Side-chain choices for a nanobody against a peptide ABC transporter substrate-binding protein

An aspartate set between two leucines marks the site on our target, a peptide ABC transporter substrate-binding protein from Pseudomonadota. It sits in a loop, with helices nearby offering both charged and hydrophobic side chains.

Target sequence: MRDIRESDWKVLRRLHPLALDRYCERTLGECVQIATGGAESAHARYLALYRLVQARDKTLGMAFDNPRRSTAIMTLISLARLDLLTASELDALSDETREAILRALEPLD

Starting nanobody: QLQLVESGGGLVQAGGSMRLSCAASRNFGFNRAGWHRQAPGKQRELVAKILIGSTSYADSVKGRFTISRDNTKNTVYLQMNSLKVEDTAVYYCAAYDGMEEETYWGQGTQVTVSS

Co-folded model of the target and the binder:
Amino acid sequence: MRDIRESDWKVLRRLHPLALDRYCERTLGECVQIATGGAESAHARYLALYRLVQARDKTLGMAFDNPRRSTAIMTLISLARLDLLTASELDALSDETREAILRALEPLD
Amino acid sequence: QLQLVESGGGLVQAGGSMRLSCAASRNFGFNRAGWHRQAPGKQRELVAKILIGSTSYADSVKGRFTISRDNTKNTVYLQMNSLKVEDTAVYYCAAYDGMEEETYWGQGTQVTVSS
Repeated sequence: MRDIRESDWKVLRRLHPLALDRYCERTLGECVQIATGGAESAHARYLALYRLVQARDKTLGMAFDNPRRSTAIMTLISLARLDLLTASELDALSDETREAILRALEPLD
Repeated sequence: QLQLVESGGGLVQAGGSMRLSCAASRNFGFNRAGWHRQAPGKQRELVAKILIGSTSYADSVKGRFTISRDNTKNTVYLQMNSLKVEDTAVYYCAAYDGMEEETYWGQGTQVTVSS
């Protein structure tokens, strides 16, 4: 991968806080589901919540580390792998960067 | 855990049409999803996929099959037109959940195309 174009860097800077908020909203939704789950004891739900938050925070730290221009493409790939970017947001990137991201995503086949 | 449930399969005459549905057990966007099929004695093959706004198809089904999704119903579809006997297979829905880093598969639905 090559260094990011300045236009793509500007797009990443705009998307980064949006993706972070999406990640946190999804995590909070998971927390609510665990906390209110009817089938498990309160102790089991407490432990599951604790473990979920720890695991999600580890991923958050790895995926949202301070982006630099030299690592920006890998940051975009990480956000895309976590399903945090929309199609229209990918369309705001240059064709070369968008194609690199799509190629790096794990195929279903 | 995400569960995927396929429906819409059955018996159809060659030249006919059929739409398969795959419903998720919770809110799910199907940003990375696809349909695979497995004919008797053959390996499972990708038929159609969605990858964040893009769609792609196996050469054998291009122009006849269309993958689509409706996020308000948490469902992905496979519209199959101009069906051929060679399309006879069990069709499987697959989707990737980036938060869990897992691929989930449905149980499959049989499509049988008679001449």

Numbering is sequential along each chain and follows no antibody scheme. All structures and effects here come from a structural model, so they are plausible predictions that no measurement has checked.

At the start, that aspartate, target D83, meets binder R32 in CDR1 and the backbone of G98 in CDR3. Binder L51 and I52 in CDR2 lie against target leucines, while M99 and E100 in CDR3 reach toward target R56.

1. Binder R32 forms a salt bridge with target D83, hydrogen-bonds to the backbone of target R81 and rests against R81 and L105. Binder I52 contacts target L90 and L105. What does R32Y+I52P do?

Result: Predicted affinity decreases, and the start remains the running best. The variant cannot be placed reliably, so its contacts are unknown. Losing the positive charge or constraining CDR2 with proline could each be responsible.

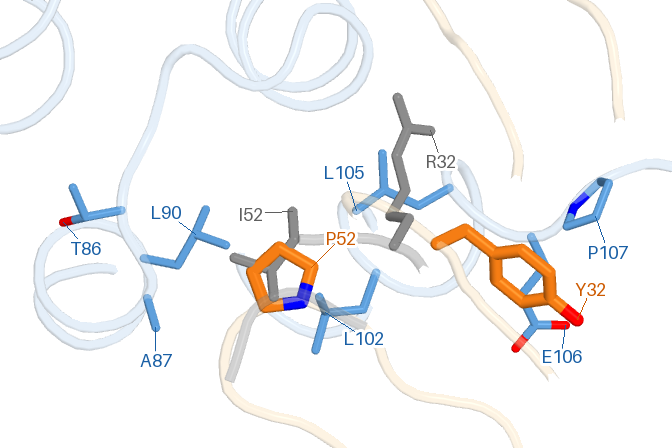
R32Y+I52P near target L90, L102 and L105, with old side chains in gray, new ones in orange and target residues in blue. In every panel, a dashed line is a polar contact in that particular model; the description keeps to bonds found in a majority of the models.

2. Binder L51 lies against target L102 and L105. What if it becomes aromatic while binder R32, the partner of target D83, loses its side chain, in R32G+L51F?

Result: The pair is predicted to impair binding and is dropped. No trustworthy arrangement emerges. Glycine cannot make the salt bridge and phenylalanine may crowd the leucines, but the two effects cannot be separated.

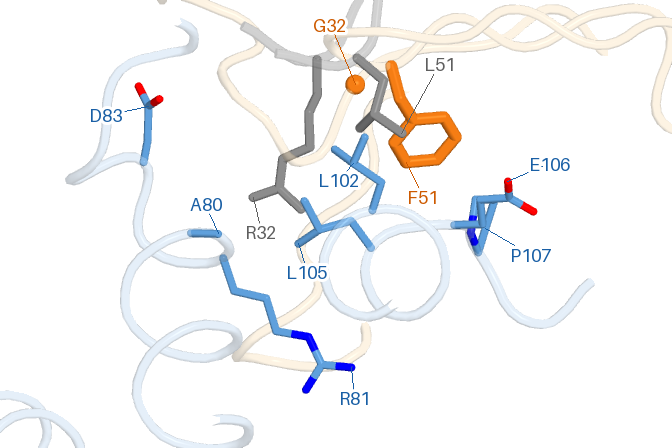
R32G+L51F beside target R81, D83, L102 and L105.

3. Binder S54 in CDR2 only grazes target L102, and R32 still pairs with target D83. How does R32Q+S54R, which moves a positive charge between loops, fare?

Result: Predicted affinity increases, and this becomes the running best. Q32 hydrogen-bonds to target D83. R54 makes a salt bridge with target D91 and leans on L102, although it sits near the positive target R98. Binder Y96 also gains contact with target R81. The new salt bridge plausibly helps, but neither substitution is tried alone.

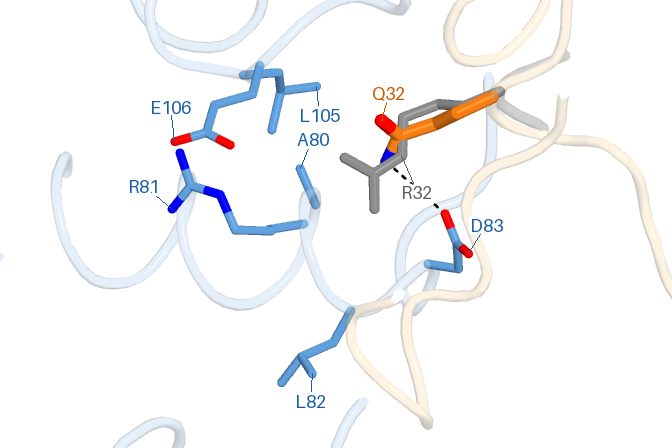
R32Q among target R81, D83 and L105.

4. Neither binder G29 in CDR1 nor E102 in CDR3 touches the target consistently. Does G29P+E102Q matter?

Result: The pair is predicted to be tolerated, with no real change, and is not carried forward. Both new residues stay clear of the target, which may explain this. Binder Y96 loses its contact with target R81 at no evident cost.

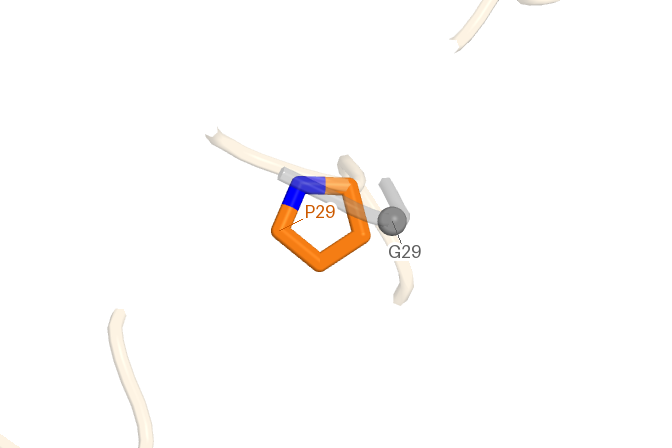
G29P, with no target residue close enough to draw.

5. In the running best, Q32 hydrogen-bonds to target D83, I52 sits against target A80 and L90, and G29 has no regular partner. What follows from G29P+Q32R+I52L?

Result: This variant is predicted to bind worse and is set aside. Its placement is too uncertain for contacts to explain why. The altered branching at binder position 52 is one candidate among three simultaneous changes.

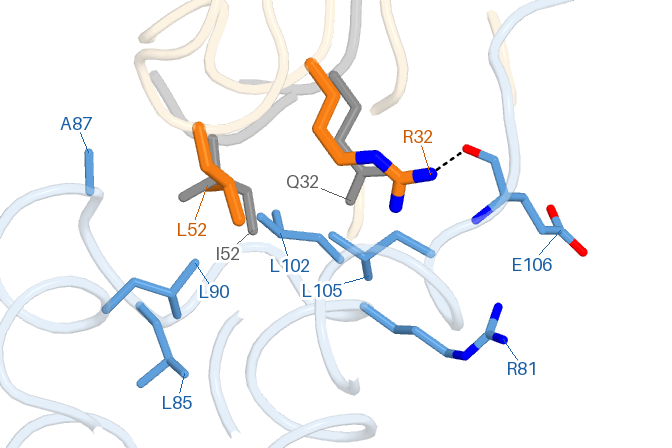
I52L and Q32R near target R81, L85, L90 and L105.

6. Binder M99 lies along target Y23 and R26. Binder A33 in CDR1 brushes target L108, and E101 in CDR3 brushes target L82. How does the site take A33I+M99R+E101Q?

Result: The combination is computed to be unfavorable and is discarded. There is no dependable pose to inspect. An arginine at position 99 might be repelled by target R26 and R56, though the other substitutions may also contribute.

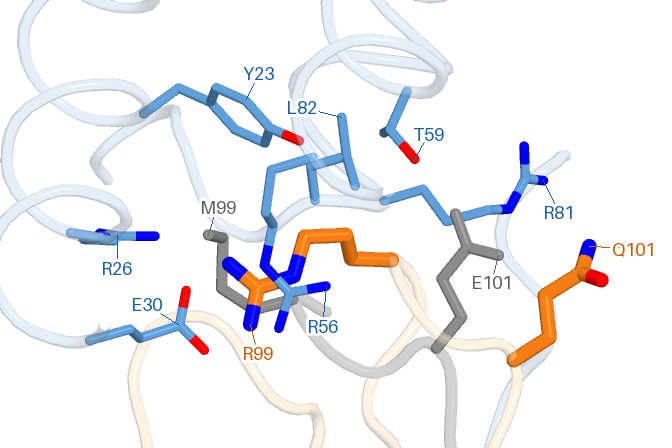
M99R and E101Q laid onto the earlier design's pose, near target Y23, R26, R56 and L82.

7. The binder's own R26 and G29, both in CDR1, make no lasting contact, while Q32 hydrogen-bonds to target D83. What should we expect of R26G+G29P+Q32R?

Result: The design is predicted to bind better and becomes the running best. G26 skims target Q33, P29 settles against target R26, and R32 regains its bonds to target D83 and the R81 backbone. Binder N31 adds a hydrogen bond to the backbone of target L85, and binder D97 pairs with target R26 while lying near the like-charged D83. Binder Y96 leaves target R81. Since step 5 shares two of these substitutions, the difference lies in adding R26G, keeping I52, or both. Glycine may let CDR1 settle closer.

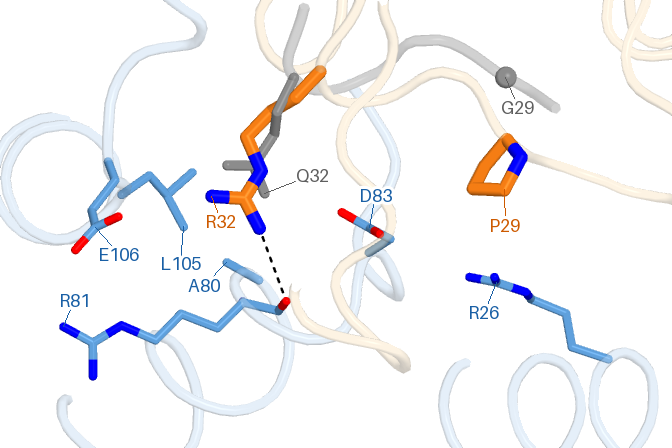
Q32R and G29P with target R26, R81 and D83.

8. Binder F28 in CDR1 makes only glancing contact with target R26. What does one added hydroxyl, F28Y, do?

Result: Predicted affinity decreases sharply, so F28 stays. Y28 finds no stable partner and the binder shifts. P29 loses target R26, N31 its bond to target L85, and L51 its contact with target L102. New contacts, including a salt bridge from binder K49 to target E106, apparently do not compensate. Phenylalanine may help shape CDR1 from a position that suits a polar group poorly.

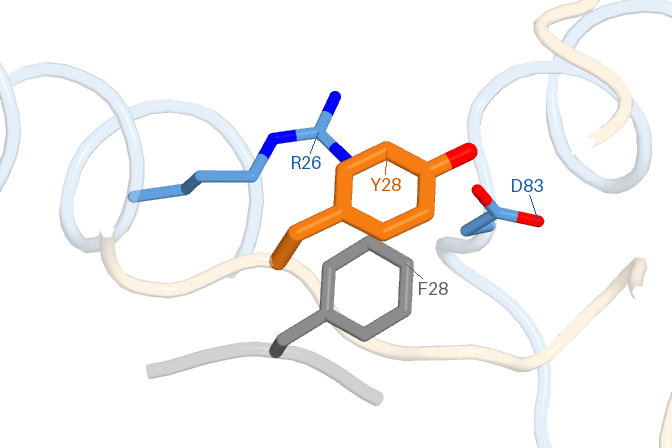
F28Y beside target R26 and D83.

9. Binder E100 forms a salt bridge with target R56 and also lies near the negative target E30. How does E100S change the balance?

Result: The substitution is predicted to improve binding and joins the running best. S100 has no persistent contact with the target. Relief from repulsion by E30, or from the cost of partly burying a charge, may outweigh the lost salt bridge.

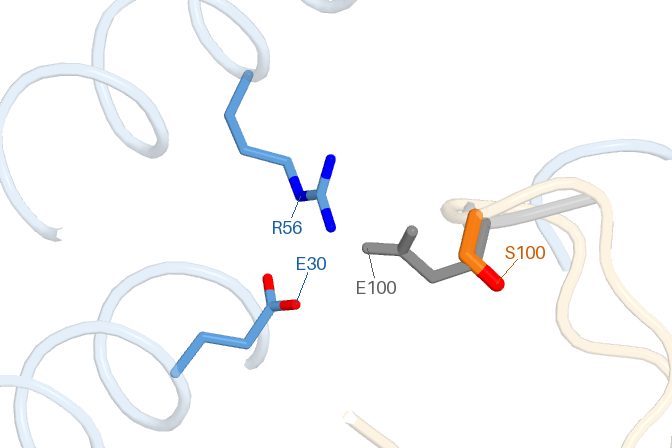
E100S with target E30 and R56.

10. Next door, binder E101 now makes no regular contact with the target. What comes of reversing its charge with E101R?

Result: Predicted affinity is essentially unchanged, and E101 is kept. The arginine finds no partner either, which suggests that charge matters little here.

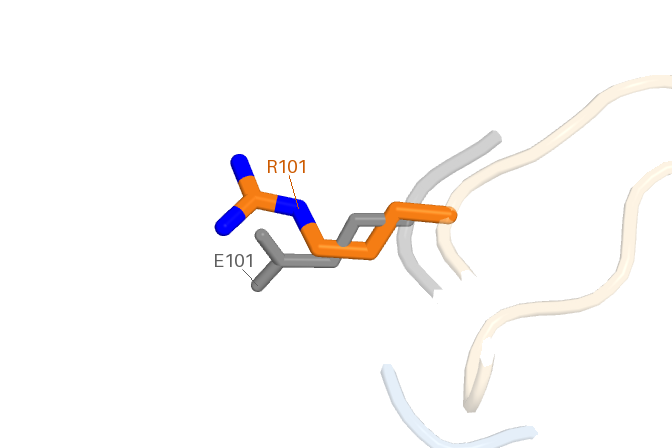
E101R, with no target residue within drawing distance.

11. Binder I52 nestles among target T86, A87, L90 and L105. Binder R54 pairs with target D91 and rests on L102, near R98. How does the conservative pair I52L+R54K compare?

Result: It is predicted to be damaging and is not kept. L52 touches target T86, L90, L102 and L105, and binder L51 gains target E106, but K54 lacks the salt bridge and scarcely reaches L102. Lysine's shorter reach may be the cause, although I52L also appears in the unfavorable step 5.

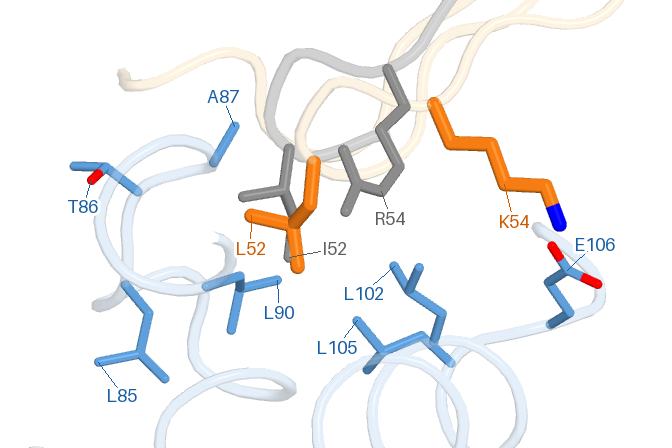
I52L+R54K near target T86, A87, L90, L102 and L105.

12. Three binder residues touch the target only lightly: F28 at target R26, and in CDR3, A95 at target L108 and Y96 at target D83, E106 and L108. What happens when all shrink, in F28V+A95G+Y96L?

Result: The variant is predicted to bind far worse and is dropped. V28 has no consistent contact, while G95 and L96 just brush target L108. Farther off, binder I52 loses target T86, and R54 swaps target D91 for target E99. These remote changes suggest that one or more of the replaced residues supports the loops.

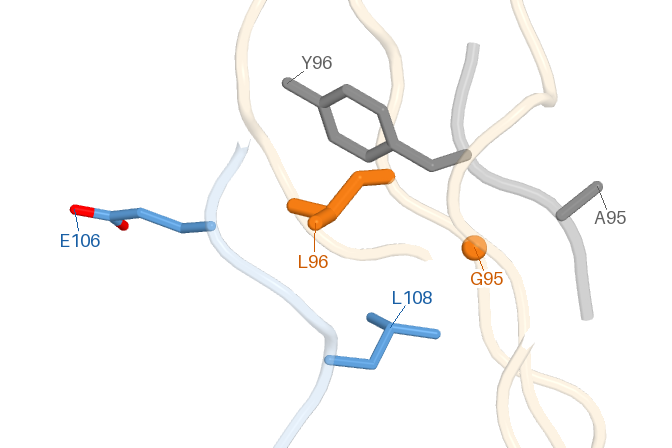
Y96L and A95G beside target E106 and L108.

13. Binder G98 hydrogen-bonds to target D83 through its backbone. What is the effect of adding a methyl group with G98A?

Result: It is computed to be strongly unfavorable, and glycine stays. A98 presses against target L82 and D83 without the hydrogen bond. Binder R32 loses its bonds to target D83 and R81 and turns to the E106 backbone, while binder N31 loses its bond to target L85. The methyl probably intrudes where this polar network needs a close approach.

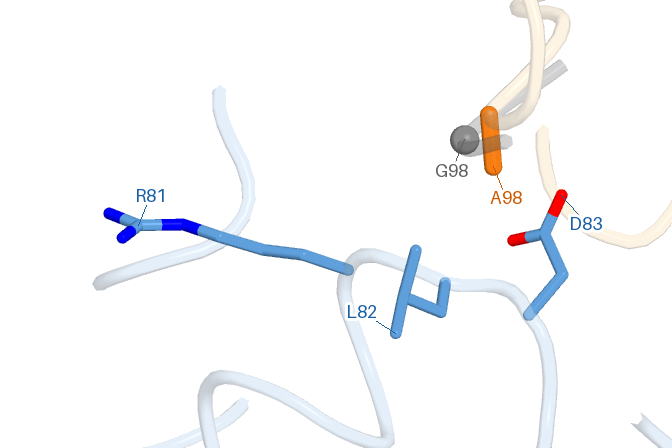
G98A with target R81, L82 and D83.

14. Binder G34 in CDR1 just reaches target L108, and M99 lies against target Y23, R26 and R56. What does extra bulk at both, G34L+M99W, bring?

Result: Predicted affinity decreases greatly, and the running best stands. W99 contacts target Y23, R26 and E30 and hydrogen-bonds to E30, while L34 has no steady partner. Binder K49 gains a salt bridge with target E106, but N31 loses target D83 and L85, and I52 loses target T86. Either larger side chain could be displacing the loops.

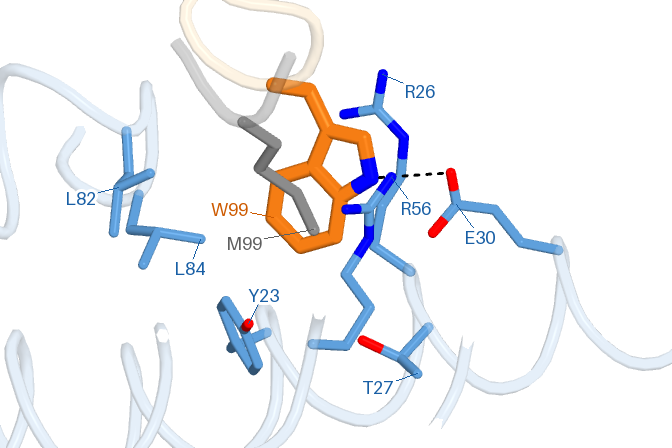
M99W among target Y23, R26, E30 and R56.

15. Binder I52 spans target T86, A87, L90 and L105. What if I52A shortens it?

Result: This is predicted to impair binding severely, so I52 is retained. A52 contacts only target L102. Binder P29 gains target D83, L85 and T86, but N31 loses target D83, L51 loses target L102, and R54 loses its salt bridge with target D91. Isoleucine seems to fill a hydrophobic patch and so hold the other contacts in register.

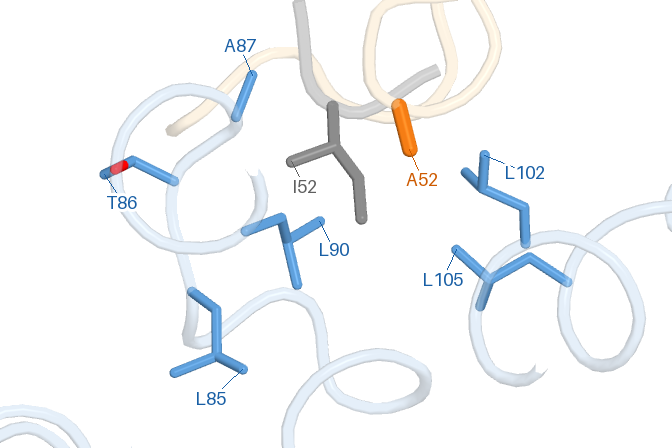
I52A near target T86, A87, L90, L102 and L105.

16. Binder Y96 sits at the fringe of target D83, E106 and L108. What does removing its hydroxyl with Y96F do?

Result: The substitution is predicted to be tolerated, with about the same affinity, and is not adopted. F96 still lightly touches target D83 and L108, so the hydroxyl appears dispensable.

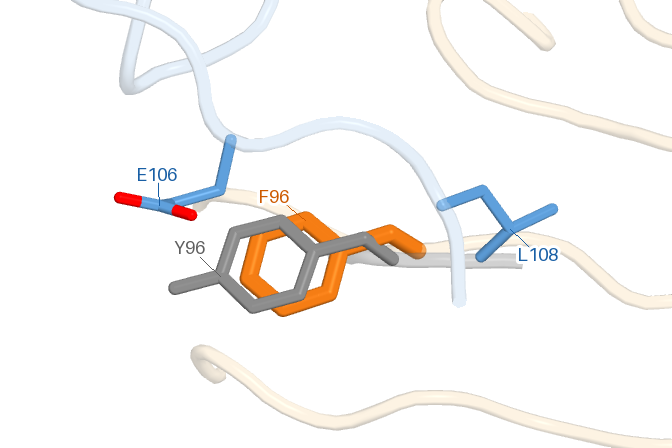
Y96F beside target E106 and L108.

The best design overall comes from step 9 and is predicted to bind far better than the start, with a modelled interface of moderate confidence. It carries R26G+G29P+S54R+E100S, position 32 having returned to arginine.

Final sequence: QLQLVESGGGLVQAGGSMRLSCAASGNFPFNRAGWHRQAPGKQRELVAKILIGRTSYADSVKGRFTISRDNTKNTVYLQMNSLKVEDTAVYYCAAYDGMSEETYWGQGTQVTVSS

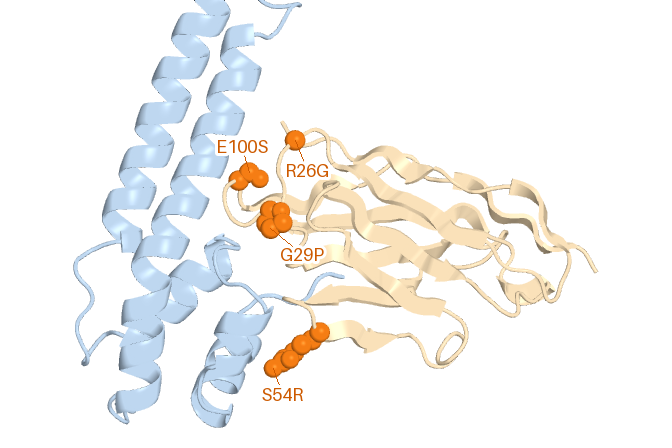
The final complex, with the target in pale blue, the binder in pale orange and side chains that differ from the start as orange spheres.

What, then, does this target want? Around target D83, the predictions favor a close polar network: binder R32 for the salt bridge, G98 for a backbone hydrogen bond, and N31 for the backbone of target L85. In CDR2 they favor hydrophobic L51 and I52 against target L90, L102 and L105, with a long, positive R54 reaching target D91. Around target R26, the favored design places P29, acidic D97 and flexible M99, and a small neutral serine is preferred to glutamate at binder position 100.

The predictions argue against adding a side chain at binder position 98, trimming I52 to alanine, or putting a hydroxyl on F28, even though F28 hardly meets the target. Arginine or tryptophan at position 99 is also suspect, though each is seen only alongside other substitutions. The charge at binder position 101 and the hydroxyl of Y96 appear to matter little.